# Mutations in a minibinder against methionine sulfoxide reductase MsrA

The target, peptide methionine sulfoxide reductase MsrA: MKEIYFGGGCFWGIEKYFQLIKGVKKTSVGYLNSRIRNPSYEQVCSGYTNAVEAVKVEYEEKEISLSELIEALFEVIDPTIRNRQGNDIGTQYRTGIYWTDSSDEKIINDKFLKLQKNYSKPIVTENKKVENYYLAEEYHQDYLKKNPNGYCHIKFD

The starting 76-residue minibinder: NEPKILRQKEVEIMGEKFLAVYYYDENKYLRFMFANEKGEIESNSDVRPGDDLQAILDKMTKAHVIKQELMMKEAD

Structure prediction before any mutation:
């Protein structure tokens, strides 16, 4: 069982997306790498905290690899745009892959080098250590399970 | 099909004007937008539902004012 954190725009849609992937066992949504403690949603949305809307993913590595999870993320983001995904604009919507196990940094870097061949613009998705992670309010957890017609920037087909 | 503005508030931050907008988008999702006077969108995010739309607008606006003041102060 390993963990990895993803920023890919609004964390409601990203959480639902990863919850549908075989090998993903648990998710939560939160505010990652905030410059203040315990940020509120409003503070995050303003960009004041510089926090990322992120999904914590706990996965069974016998069922799915980090490399496969990165490929899955890249299917639903634009990794070449800064601080925006679709109509969601702000620093909290920047893309990134955030690790607690330092051995993951090289895996992510190597994967970005391979994925770069698919893009004419540079990949700007972050590859950074988790400095902190603050669980978002309970309202945000499992949002699209609780609200199936809620806002989602990801198109599920 | 056009976005519907529910509430808006003009704020002036260190001599520059901004518009905070609380609106339904074309898909009827409740959104918050913060834009400068040139019409450039500084942020656009989901709004938590609640009974007091004005209080939610004021909280979002206050946070954006704080951010803008910090940015302008550090740009000197």
């Amino acid at each position: 069982m390993k963990e990895i954190y993803f920023g890919g725009g609004c964390f409601w849609g990203i959480e639902k997306y990863f919850q549908l992937i075989k090998g993903v066992k648990k998710t939560s949504v939160g505010y990652l790498n905030s410059r203040i403690r315990n940020p509120s949603y409003e503070q995050v949305c303003s960009g004041y905290t510089n926090a990322v809307e992120a999904v914590k993913v706990e996965y069974e590595e016998k069922e799915i690899s980090l490399s496969e999870l990165i490929e899955a993320l890249f299917e639903v983001i634009d990794p070449t745009i800064r601080n925006r995904q679709g109509n969601d604009i702000g620093t909290q919507y920047r893309t990134g892959i955030y690790w607690t196990d330092s051995s993951d940094e090289k895996i992510i870097n190597d994967k970005f080098l391979k994925l770069q061949k698919n893009y004419s613009k540079p990949i700007v998705t972050e590859n950074k250590k988790v400095e902190n992670y603050y669980l978002a309010e309970e309202y945000h957890q499992d949002y699209l399970k609780k609200n199936p017609n809620g806002y989602c920037h990801i198109k599920f087909d | 099909n056009e976005p519907k503005i529910l509430r808006q508030k003009e704020v002036e931050i260190m001599g520059e004007k901004f518009l905070a907008v609380y609106y339904y988008d074309e898909n009827k999702y409740l959104r918050f937008m913060f834009a400068n006077e040139k019409g450039e969108i500084e942020s656009n995010s989901d709004v938590r539902p609640g009974d007091d739309l004005q209080a939610i607008l004021d909280k979002m606006t206050k946070a954006h004012v704080i951010k803008q003041e910090l940015m302008m102060k550090e740009a000197d």

The site on MsrA combined an aromatic patch (Trp12, Tyr41, Tyr93, Tyr139, Tyr151), a loop bearing Asn87, Asp88 and Ile89, and a helix-to-loop stretch from Glu42 to Tyr48. The binder laid its third and fourth strands against the patch and loop, and its helix along that last stretch. All structures and binding outcomes here were computed, not measured.

## Trial 1: S45A and K59T

Predicted engagement of the target waned with S45A and K59T. Binder Ser45, on the fourth strand, had rested against target Cys45 and Tyr93, and the helical Lys59 against target Glu42. Losing a hydroxyl or a complementary charge could have hurt, but no reliable pose emerged, and neither mutation was tested alone.

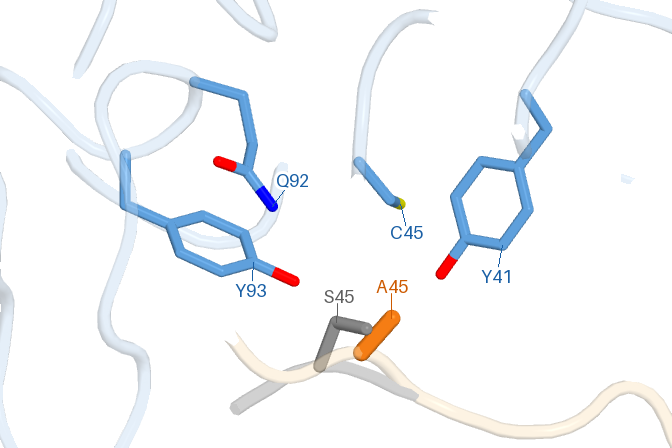
S45A near target Cys45, Gln92 and Tyr93, with the old side chain gray, the new one orange and target residues blue. The close-ups each come from a single predicted structure, whose polar contacts are dashed; the text goes by what most predictions agree on, which may be fewer bonds.

## Trial 2: I41M and N44F

Together, I41M and N44F were predicted to leave the binder far less able to bind. Binder Ile41, in a loop, and Asn44, on the fourth strand, had both leaned on target Ile89, with Asn44 also hydrogen-bonding to that loop's backbone. Phenylalanine may have been too bulky, though the variant could not be placed with confidence.

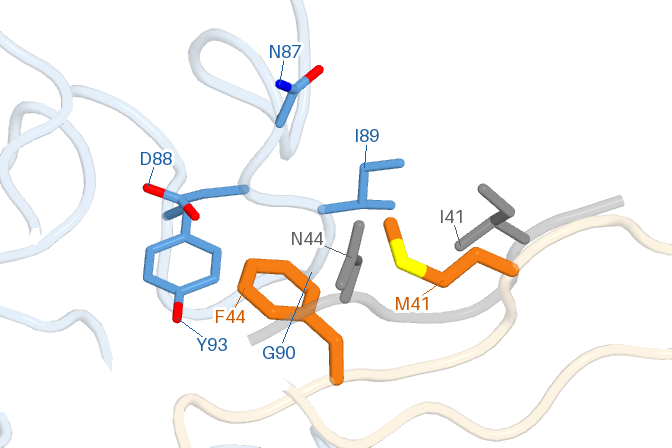
I41M and N44F laid onto the parent's pose, near target Asn87 and Ile89.

## Trial 3: I41R

When I41R was modeled, the complex was greatly destabilized. No dependable pose remained, but a long, charged arginine was probably a poor replacement for isoleucine against the hydrophobic target Ile89.

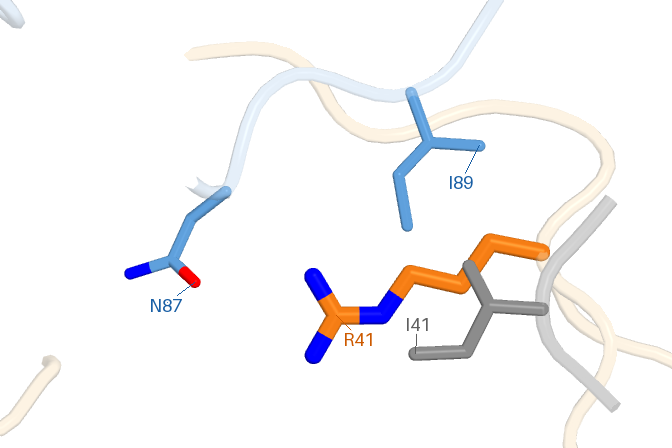
I41R laid onto the parent's pose, beside target Asn87 and Ile89.

## Trial 4: E42L and K67G

With E42L and K67G, predicted affinity was much higher, and this variant replaced the start as the parent sequence. On the fourth strand, binder Leu42 only grazed the target, as the glutamate had. In the helix, Gly67 gave up the lysine's packing against target Gly47 and Tyr48, and binder Ile66 also left Tyr48.

In exchange, binder Ala63 met target Glu42, while binder His64 packed against target Cys45 and hydrogen-bonded to its backbone. The helix may have reseated, but the credit cannot be divided between the mutations.

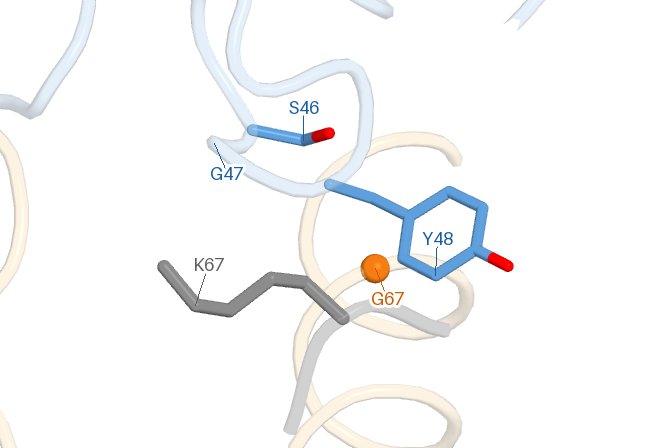
K67G beside target Ser46, Gly47 and Tyr48.

## Trial 5: Y29E

Modeled engagement fell sharply with Y29E. Binder Tyr29, on the third strand, had covered target Gly150 and Tyr151 and hydrogen-bonded to the backbone of target Asn149 and Gly150. The variant's placement was uncertain, but glutamate presumably could not replace that flat aromatic surface.

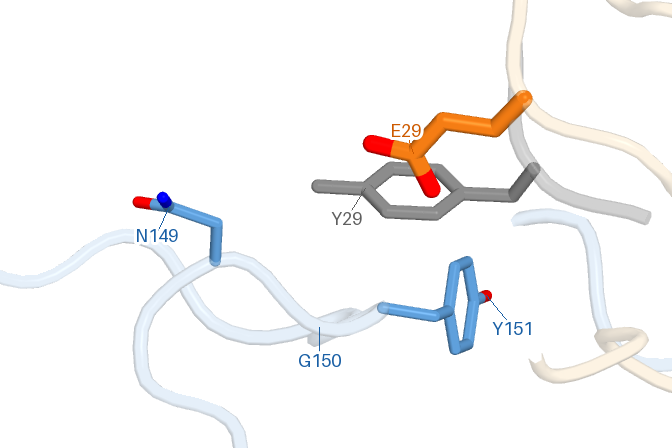
Y29E laid onto the parent's pose, with target Asn149, Gly150 and Tyr151.

## Trial 6: H64N

H64N was expected to leave the binder much less able to bind. Asparagine still touched target Ser46 but lost both the hydrogen bond and the packing with target Cys45, as though too short to reach. Binder Ser43 and Met60 lost their hold on that cysteine too.

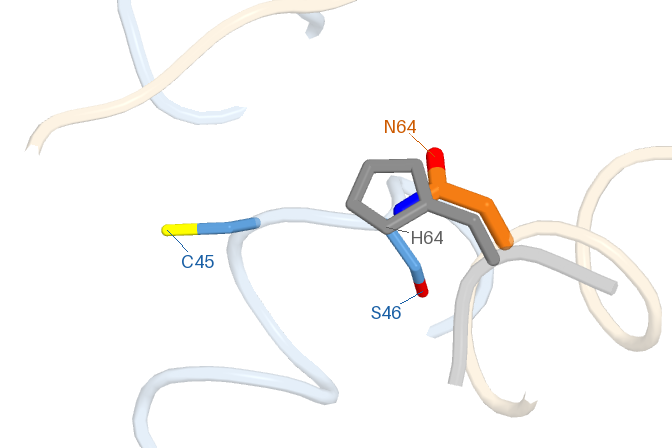
H64N beside target Cys45 and Ser46.

## Trial 7: R31M and N44Y

R31M with N44Y strongly destabilized the modeled complex. Binder Arg31, on the third strand, had formed a salt bridge with target Asp88 and a hydrogen bond to the backbone of target Asn87. Methionine's side chain can supply neither, and Tyr44 added bulk beside the same loop. Either could have contributed, and no trustworthy pose was obtained.

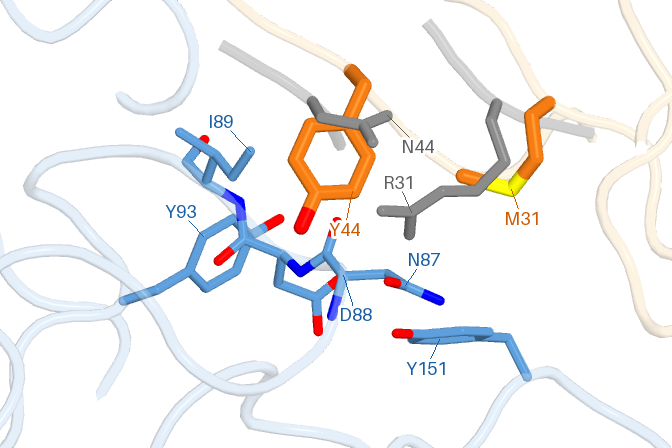
R31M and N44Y laid onto the parent's pose, near target Asn87, Asp88 and Ile89.

## Trial 8: R31G

Computed affinity with R31G was far below that of the parent sequence. The variant found no convincing pose, suggesting that the arginine's bonds to target Asn87 and Asp88 helped anchor the binder. Glycine may also have loosened the strand.

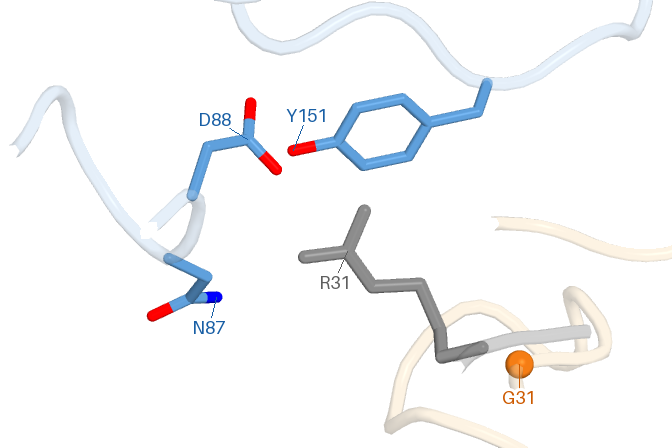
R31G laid onto the parent's pose, with target Asn87, Asp88 and Tyr151.

## Trial 9: H64R

Predicted engagement dropped steeply with H64R. Arginine hydrogen-bonded to the backbone of target Ser46 instead of Cys45, and binder Asn44 and Ser45 lost their packing against target Ile89 and Tyr93, respectively. A longer donor bonding one residue along was apparently no substitute.

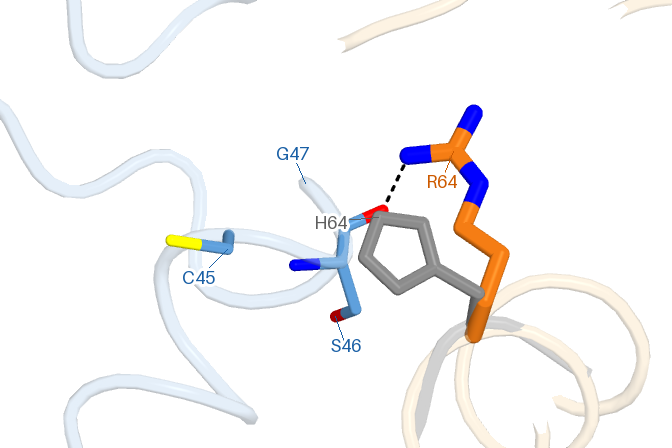
H64R with target Cys45, Ser46 and Gly47.

## Trial 10: H64W

H64W was predicted to leave the binder less able to bind. Tryptophan lay against target Ser46 but missed Cys45, and binder Tyr29 lost its hydrogen bonds to the target backbone. The penalty was milder than with asparagine or arginine, perhaps because an aromatic ring partly mimicked histidine.

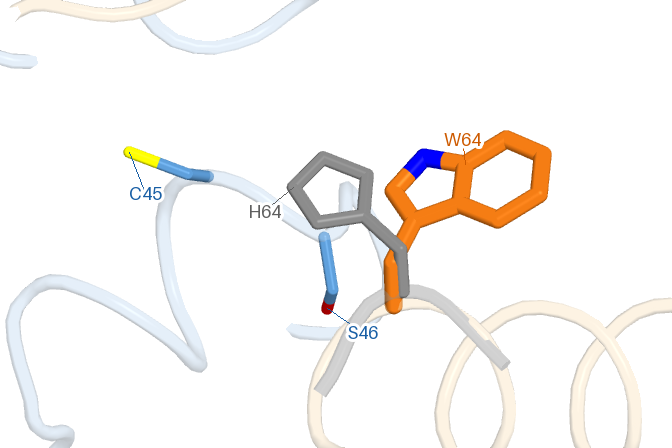
H64W beside target Cys45 and Ser46.

## Trial 11: H64S

When H64S was modeled, the complex was markedly destabilized. The small serine only brushed target Ser46. Like the other replacements for binder His64, it lost both contacts with target Cys45, which pointed to histidine's particular fit there.

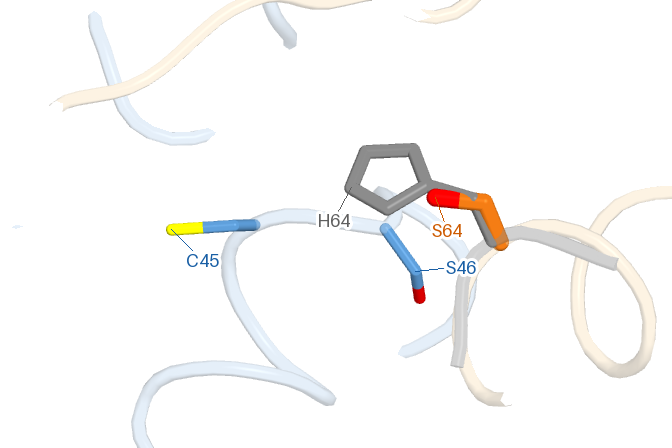
H64S near target Cys45 and Ser46.

## Trial 12: D46P

Predicted affinity was much higher with D46P, which joined the parent sequence. Binder Asp46, on the fourth strand, had sat against target Trp12 and Tyr151, close to the like charge of target Asp88. Proline kept that packing and the backbone hydrogen bond to target Tyr41, and neighboring binder Ser45 gained hydrogen bonds to target Gln92 and Tyr93. A neutral ring probably relieved the repulsion and suited the aromatic surroundings, and it may have stiffened the backbone.

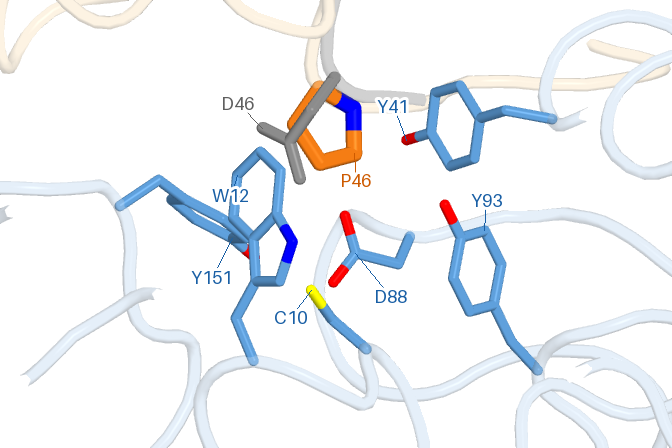
D46P among target Trp12, Tyr41, Asp88 and Tyr151.

## Trial 13: D76Q

Computed engagement persisted essentially unchanged with D76Q, which was not kept. The binder's last residue made no lasting target contact in either form.

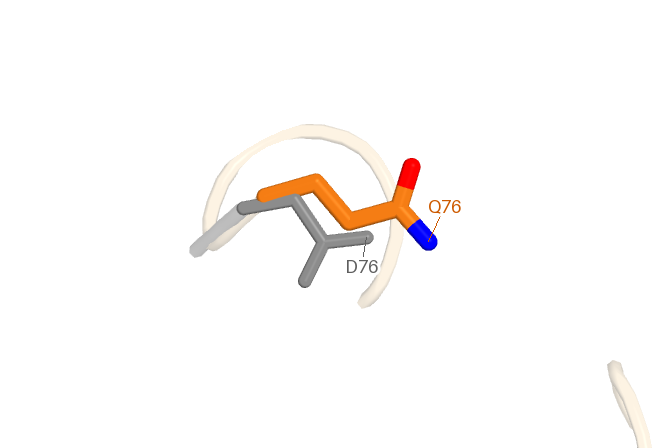
D76Q, with no target residue near enough to draw.

## Trial 14: Y24F and R48P

Y24F and R48P were expected to leave the binder about as able to bind, and were not retained. Binder position 24, on the second strand, stayed out of the interface. In a binder loop, Pro48 gave up the arginine's salt bridge to target Glu42 and hydrogen bond to target Tyr139, but still packed against target Tyr41 and Tyr139 and added Trp12. Nonpolar contact may have offset the polar losses.

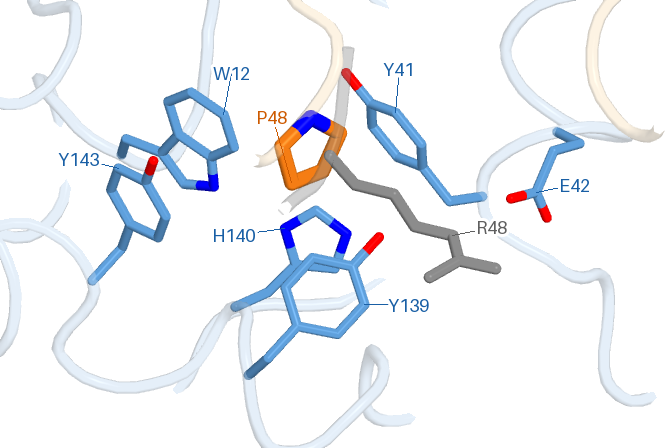
R48P with target Trp12, Tyr41, Glu42 and Tyr139.

## Trial 15: S43I

S43I destabilized the modeled complex. On the fourth strand, binder Ser43 had skimmed target Cys45 and Ile89, and isoleucine added only glancing contacts with target Ser46 and Gly90. Other binder residues actually gained interactions, so the contacts did not explain the decline.

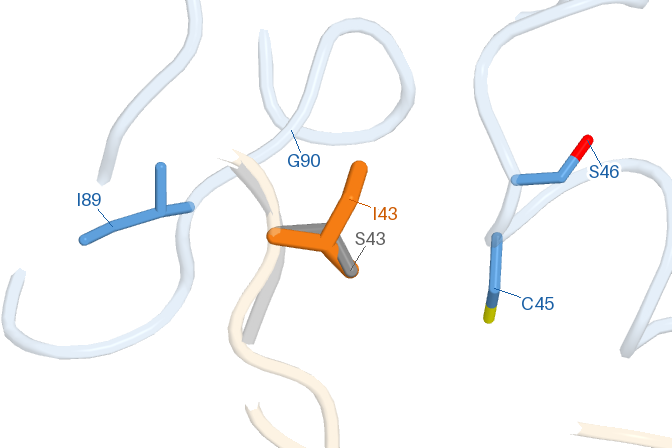
S43I near target Cys45, Ser46, Ile89 and Gly90.

## Trial 16: Y22L

Predicted affinity was higher with Y22L, which was carried into the parent sequence. Neither residue at this second-strand position made steady contact with MsrA. Elsewhere, binder Ser43 regained a hydrogen bond to the backbone of target Cys45, binder Ser45 packed against target Tyr93 again, and binder Lys59 formed a salt bridge with target Glu42. The effect was presumably indirect, through the binder's own packing.

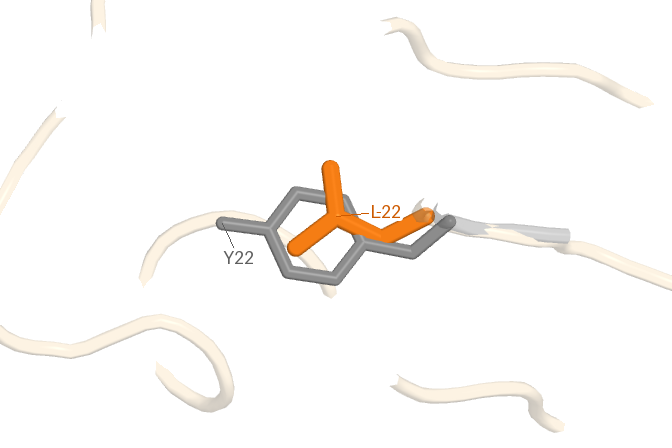
Y22L, with no target residue close enough to show.

## Trial 17: N44D

Modeled engagement held about steady with N44D, which was not adopted. Aspartate preserved the packing and backbone-to-backbone hydrogen bond with target Ile89, suggesting that size mattered more here than the amide group.

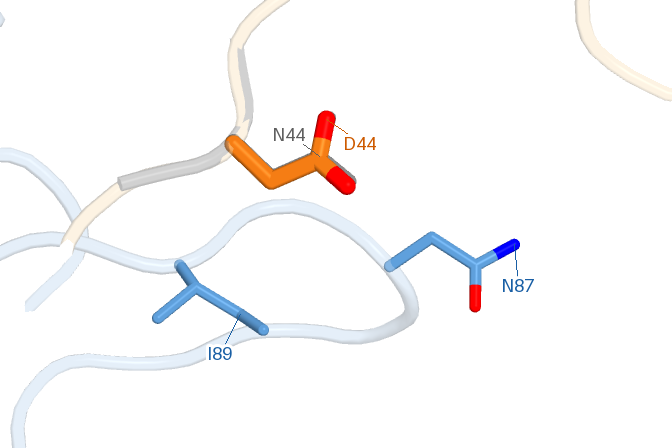
N44D beside target Asn87 and Ile89.

## Trial 18: N44Y

N44Y alone was predicted to leave the binder less able to bind. Tyrosine kept both contacts with target Ile89 and leaned on target Asn87, but binder Arg31 lost its hydrogen bond to that asparagine, and binder Ser45 its packing against target Tyr93. The ring may have crowded the loop.

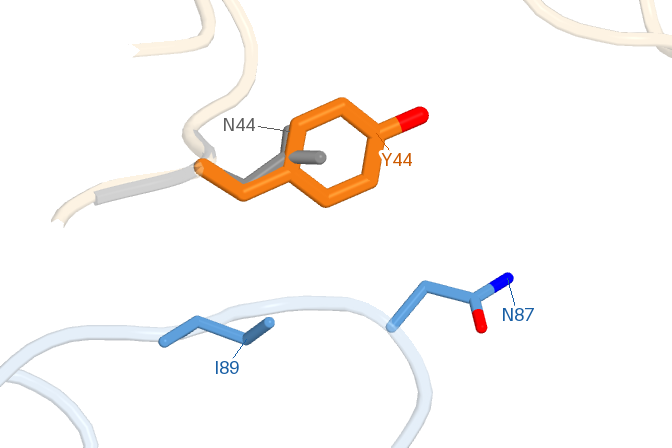
N44Y beside target Asn87 and Ile89.

## Trial 19: R31Y and E74T

When R31Y and E74T were modeled, the complex was destabilized. Binder Tyr31 hydrogen-bonded to target Asp88 and Tyr151 but lacked the arginine's salt bridge, while Thr74, in the binder's helix, lost the glutamate's salt bridge to target Arg35. The new bonds apparently did not compensate, though either mutation could have been responsible.

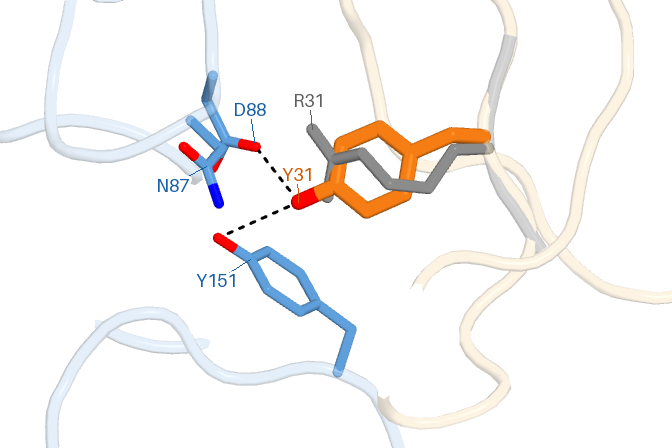
R31Y with target Asn87, Asp88 and Tyr151.

## The design with E42L, K67G, D46P and Y22L

The best design came from trial 16 and was predicted to bind far better than the start: NEPKILRQKEVEIMGEKFLAVLYYDENKYLRFMFANEKGEILSNSPVRPGDDLQAILDKMTKAHVIGQELMMKEAD

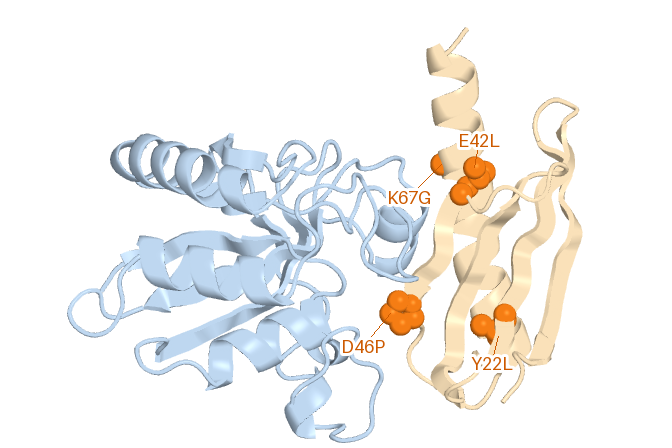
The final complex, with MsrA pale blue, the binder pale orange and side chains that differ from the start as orange spheres.

## What MsrA wants from a binder

The predictions favored three binder anchors: Tyr29, for its ring and hydrogen bonding at target Asn149 to Tyr151; Arg31, for its positive charge opposite target Asp88; and His64, for its fit against target Cys45. They also favored a neutral proline at binder position 46, against target Trp12 and Tyr151.

Around these, the preferred binder had a hydrophobic isoleucine at 41, a small serine at 43, a compact asparagine or aspartate at 44, and leucine at 22, outside the interface. Its Leu42 and Gly67 were supported only as a pair, and the evidence for keeping its Ser45, Lys59 and Glu74 also came from paired mutations.

On the binder, the predictions argued against replacing any anchor, and against an acid at 46, arginine at 41, isoleucine at 43 or an aromatic ring at 44.